The target is Golgi-associated plant pathogenesis-related protein 1.

Target sequence: MGKSASKQFAEEVLKVHNDYRKKHGVPPLKLCKKLNRGAQQYAEELATTRVLKHSSESANGKCGENLAWASYDQSGKDVADRWYSEIKNYSFQNPGFSSRTGHFTAMVWKNTKKMGVGKASASDGSTFVVARYDPAGNVVNPGYYEENVLPPRK

Starting minibinder: ENFFLVKRFPPTRIRIRHEGYTIEITIEAFILRSKEDPSKSILVINIHIRYFDENGNVIREDSQVLYIRQ

All structures and effects on binding described here were computed, not measured.

The first candidate combined H48N and Q64G, and predicted affinity fell sharply from that of the starting design. H48, on binder strand 4, had rested against target K53. Q64, on strand 5, had packed against target F97, S99 and G102 and hydrogen-bonded to H103. The variant could not be placed reliably. Glycine removes that side chain and tends to destabilize strands, so it is a likely culprit, though H48N may have contributed.

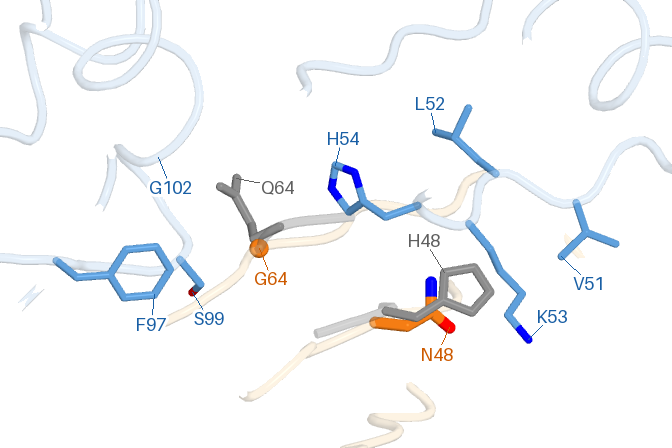
Q64G and H48N overlaid on the earlier pose near target K53, H54 and F97, with old side chains gray, new ones orange and target residues blue. These views use one predicted model apiece and draw its polar contacts as dashes; some don't hold up in repeat predictions, and the text doesn't count them.

E61T and L66K, also made on the starting design, sent predicted affinity far down. On strand 5, E61 had hydrogen-bonded to the backbone of target L52, and L66 had lain against target F97 and V140. No trustworthy bound structure emerged, but a charged lysine would plausibly be costly to bury on that hydrophobic patch.

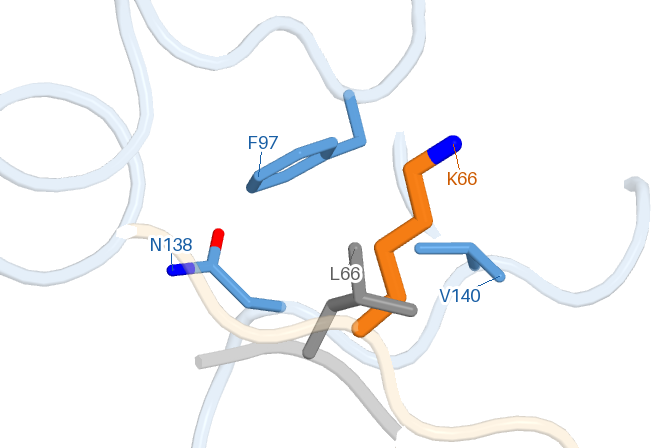
L66K superimposed on the earlier pose beside target F97, N138 and V140.

Next came S63A and I68R, both on strand 5, and predicted affinity rose sharply. S63 had hydrogen-bonded to the backbone of target L52. Alanine gave up that bond, packed against target L67 and paired with its backbone. R68 touched target V140, as isoleucine had. The binder also shifted, bringing its I25 onto target R100 and its N46 onto target H54. Losing the hydroxyl may have let strand 5 settle against the target's strand, although neither edit was tested alone. This became the best design so far.

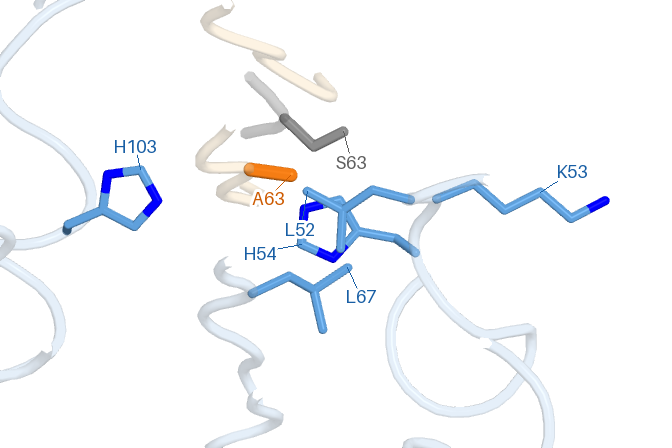
S63A with target L52, H54, L67 and H103.

Adding I27Y, N46Y and D62A to that design lowered predicted affinity greatly. The tyrosines, on strands 3 and 4, found contacts: Y27 with target S99, and Y46 with target H54 and A59. However, alanine removed the salt bridge from binder D62 to target R82 and its hydrogen bond to target W83, and the pose moved. Either the lost polar anchor or the added bulk could be responsible.

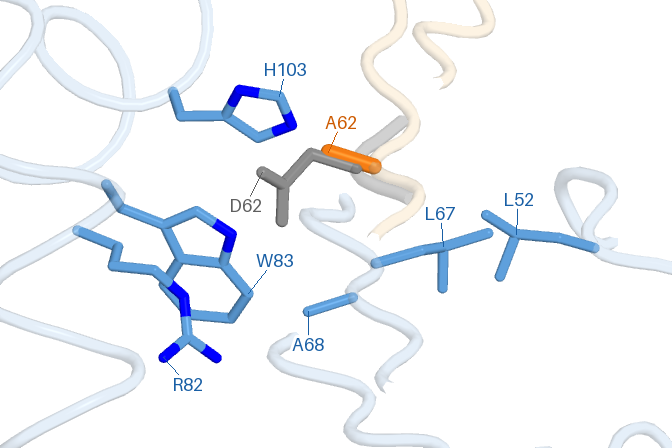
D62A among target L67, R82, W83 and H103.

With V58P, E61F and Q64E, predicted affinity dropped steeply. Binder P58, in a loop, touched target W69, and F61 kept the backbone pairing with that residue. E64 retained much of glutamine's hydrogen bonding but placed a negative charge near target E86. That repulsion is a reasonable suspect, though it was not isolated.

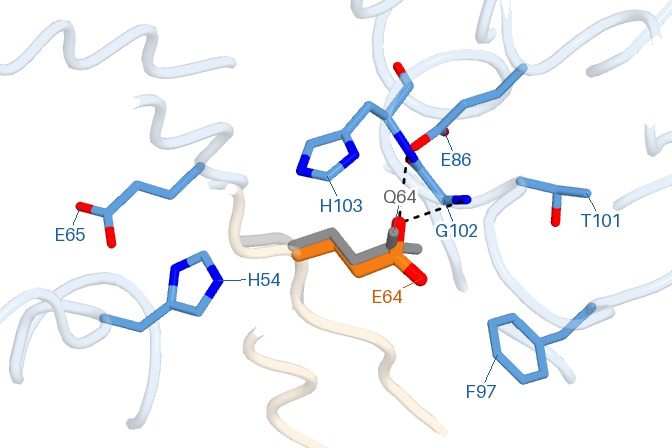
Q64E near target H54, E86, G102 and H103.

The candidate carrying R60Y, L66Q and Y67D showed a large fall in predicted affinity. Y60 kept arginine's partners on the target. Q66 made new hydrogen bonds but lost leucine's contact with target V140. D67 held its backbone pairing while losing the tyrosine's packing against target S58, G61 and A136 and its bonds to the backbone of target S58 and C63. The new polar contacts apparently could not repay these losses.

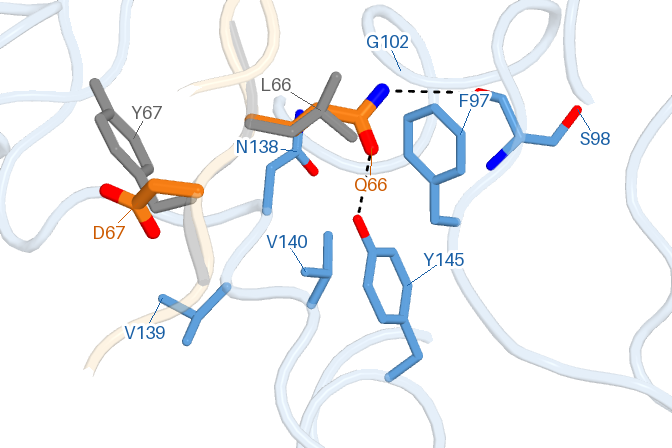
Y67D and L66Q with target F97, N138, V140 and Y145.

I59L, R60K and D62K were tried together, and predicted affinity fell a long way. In the best design so far, this end of strand 5 paired with the backbone of target S71 and contacted target Y72 and R82. The variant had no dependable pose to inspect. The first two edits are conservative, so suspicion rests on D62K, which would swap the salt bridge to target R82 for repulsion.

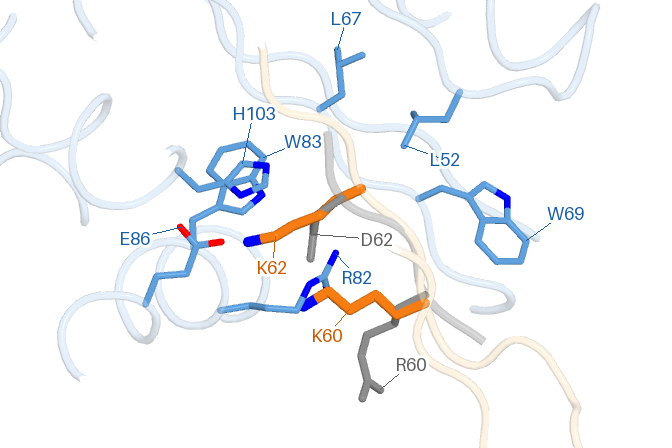
D62K and R60K laid onto the earlier pose near target R82, W83 and E86.

L32Y, R60A and E61D left predicted affinity about the same and were not kept. Y32 still touched target A59, and D61 preserved the backbone pairing with target W69. A60 lost most of arginine's contacts with target A70, Y72 and R82, but also removed a positive charge beside R82. Those effects may have cancelled, or the side chain may matter little.

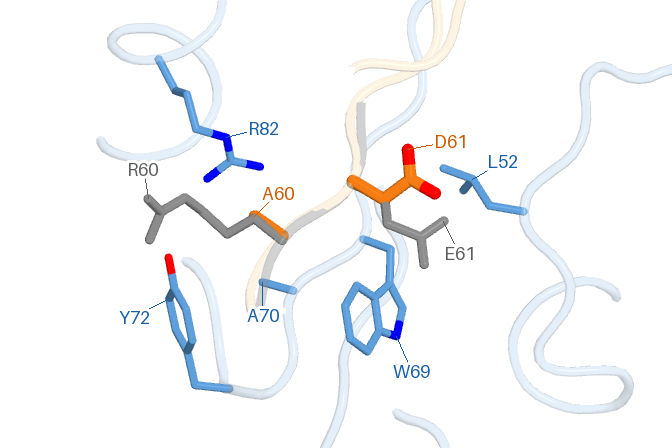
E61D and R60A beside target W69, A70, Y72 and R82.

After V58I, R60Y and E61Y, predicted affinity was far lower. V58 had only grazed target W69 and S71, while R60 had lain against target Y72 and E61 against target W69. No reliable complex was obtained, so contacts cannot explain the result. Neighboring tyrosines might be hard to accommodate where the strands pair.

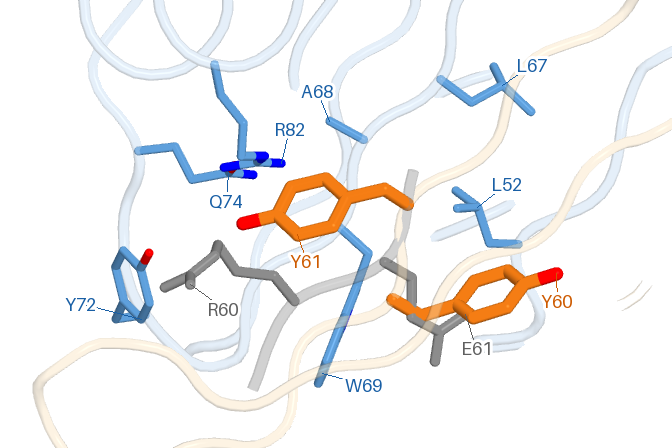
R60Y and E61Y overlaid on the earlier pose with target W69, Y72 and R82.

Pairing I25D with R68N cut predicted affinity heavily. I25, on strand 3, had packed against target R100. Aspartate instead formed a salt bridge with it and a hydrogen bond to target S99, while N68 stayed on target V140 and added a bond to N141. Elsewhere, binder Q64 lost its bond to target H103. Polar groups must shed water to interact, so the new bonds may have been worth less than the packing they replaced.

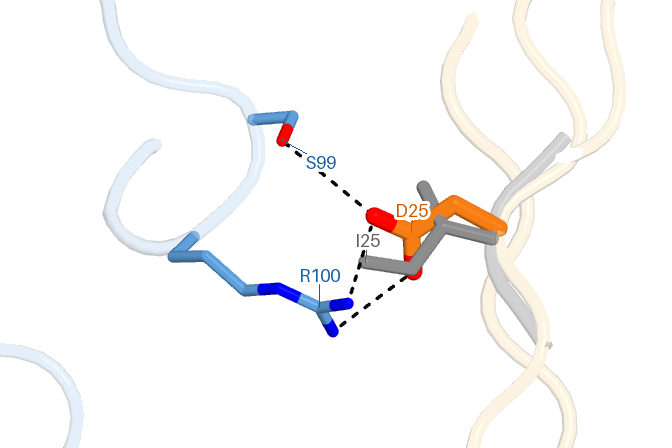
I25D next to target S99 and R100.

Predicted affinity fell with F30W and I49L. On strand 3, W30 sat against target A59 as phenylalanine had, and on strand 4, L49 stayed at the fringe near target E86 and S99. These nearly unchanged contacts do not account for the decline.

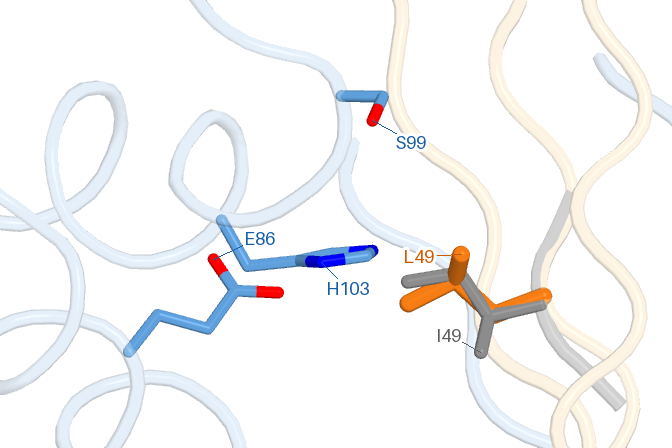
I49L with target E86, S99 and H103.

A candidate with L32I, E61L and Y67F brought a steep fall in predicted affinity. Lacking the hydroxyl, F67 no longer bonded to the backbone of target S58 and C63, and it also lost its backbone pairing with target N138 and V140. L61 stopped pairing with target W69, and I32 drew away from target A59. Strand 5 seems to have loosened at both ends, though no single edit can be blamed.

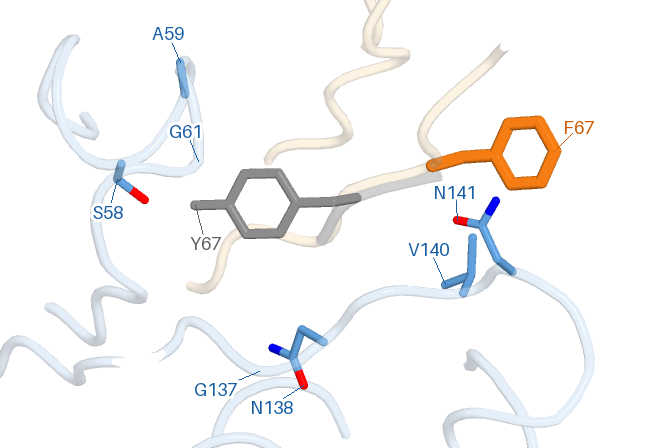
Y67F among target S58, N138, V140 and N141.

Q64S, L66F and Y67Q came next, and predicted affinity rose. S64 stayed against target G102 and H103. F66 kept leucine's contacts with target F97, N138 and V140 and also reached G102. Q67 lost the ring's packing but hydrogen-bonded to the backbone of target S58 and A59, with its own backbone pairing intact. Fuller coverage of the hydrophobic patch, with a hydrogen-bond donor retained at binder position 67, may explain the gain. All three edits were carried forward in the new best design so far.

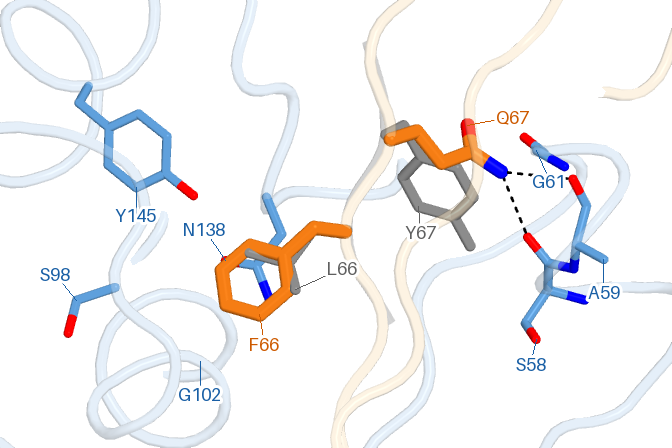
Y67Q and L66F with target S58, A59, G102 and N138.

On that background, F3N, E19D and I59V made no real difference to predicted affinity and were set aside. N3, on strand 1, traded packing against target N60 for a hydrogen bond, and binder loop position 19 had no lasting target contact in either form. V59 kept the backbone pairing with target S71, which does not directly involve the side chain.

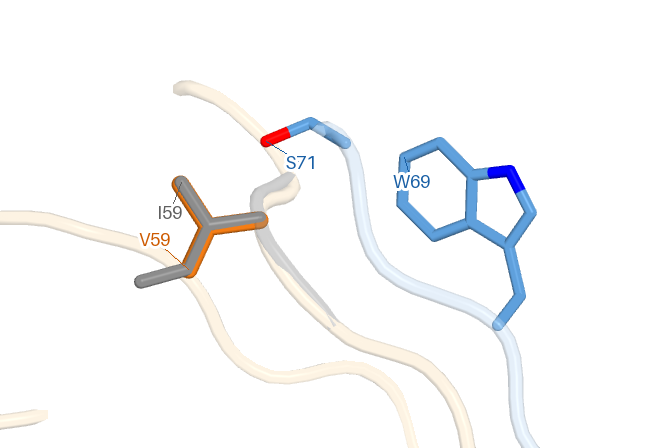
I59V beside target W69 and S71.

Predicted affinity held roughly steady with D62E and R69F, so neither was adopted. E62 kept the salt bridge to target R82, though it packed against target W83 instead of hydrogen-bonding to it and approached the like charge of E86. F69 reproduced arginine's contacts with target V139 and N141. Taken with the alanine and lysine candidates, this suggests that charge matters more than length at binder position 62.

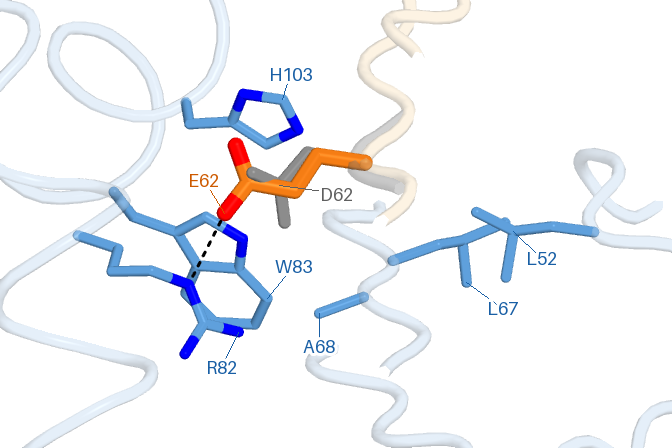
D62E near target A68, R82 and W83.

The combination of F3Y, R60M and S64A gave essentially unchanged predicted affinity and was not retained. Y3 still lay on target N60, and M60 covered target A70, Y72 and R82 without arginine's charge or hydrogen bond. A64 matched serine's contacts, including backbone bonds to target H54 and H103, so the serine hydroxyl appears dispensable.

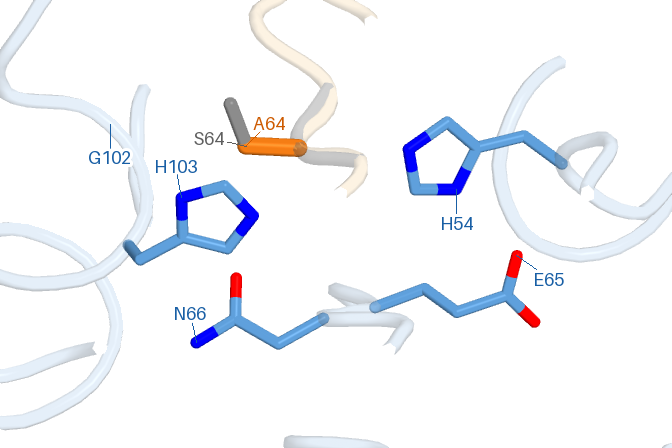
S64A with target H54, G102 and H103.

With I23Y and I45V, predicted affinity stayed about level, and the best design so far stood. I23, on strand 3, had only brushed target R100, and tyrosine found no steady partner. V45, on strand 4, still reached target F97, so a slightly smaller hydrophobic side chain seemed sufficient.

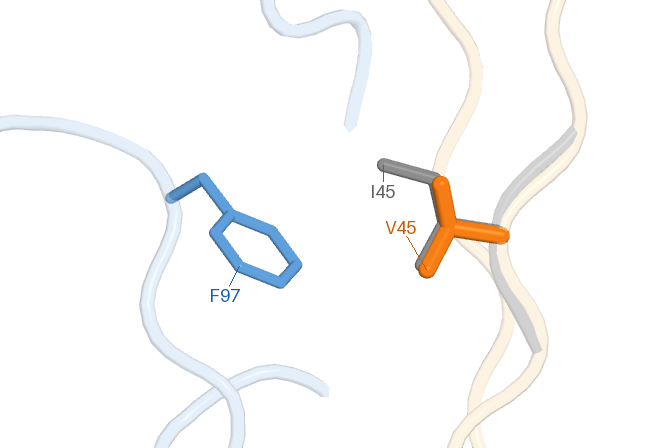
I45V against target F97.

I25E and F30Q, both on strand 3, drove predicted affinity sharply down. E25 hydrogen-bonded to target S99 but gave up the packing against R100, and Q30 hardly reached target A59. Binder Q67 also lost its bonds to the backbone of target S58 and A59. As in the I25D candidate, polar replacements seem to have removed useful nonpolar support beside the main binding strand.

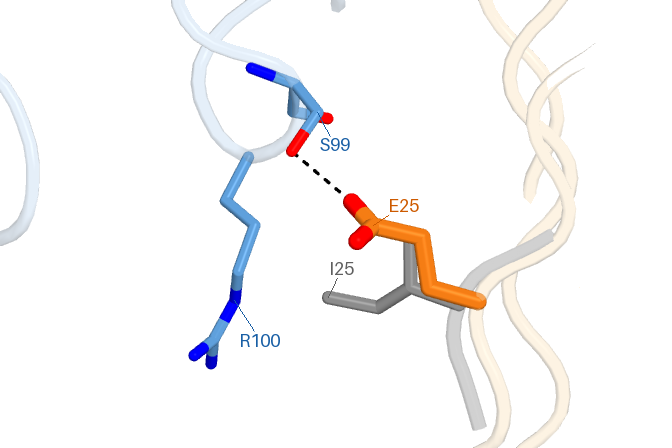
I25E beside target S99 and R100.

The best design overall carried S63A, Q64S, L66F, Y67Q and I68R. Its predicted affinity was far above that of the start, and its interface was modelled with confidence.

Final sequence: ENFFLVKRFPPTRIRIRHEGYTIEITIEAFILRSKEDPSKSILVINIHIRYFDENGNVIREDASVFQRRQ

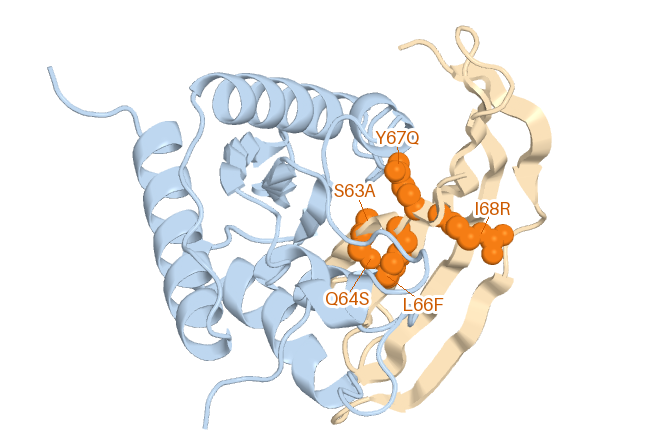
The whole final complex, with the target pale blue, the binder pale orange and side chains that differ from the start as orange spheres.

For this target, the predictions favored a binder whose strand 5, from position 59 to 69, paired its backbone with target S71, W69 and L67 and then with N138 and V140. Because edits always came in groups, the side-chain preferences are inferences. On the binder, they pointed to an acid at 62 facing target R82, alanine at 63, and a neutral residue at 64, where serine or alanine sufficed. Position 66 suited a large hydrophobic group against target F97 and V140, and 67 a donor such as glutamine or tyrosine that could reach the backbone of target S58. Arginine at 68 accompanied the largest predicted gain, though its own share was unclear. Nonpolar binder residues at 25 and 30 appeared to add support against target R100 and A59, while positions 3, 19, 23, 45, 59, 60 and 69 tolerated at least some substitutions.

The predictions disfavored candidates with glycine or an acid at binder position 64, no acid at 62, a polar residue at 66, aspartate or phenylalanine at 67, or an acid at 25. Candidates with bulky hydrophobic residues at 61, tyrosine at 60, or tryptophan or glutamine at 30 also fared poorly. New hydrogen bonds or salt bridges were no guarantee of higher predicted affinity, particularly when they came at the cost of nonpolar packing.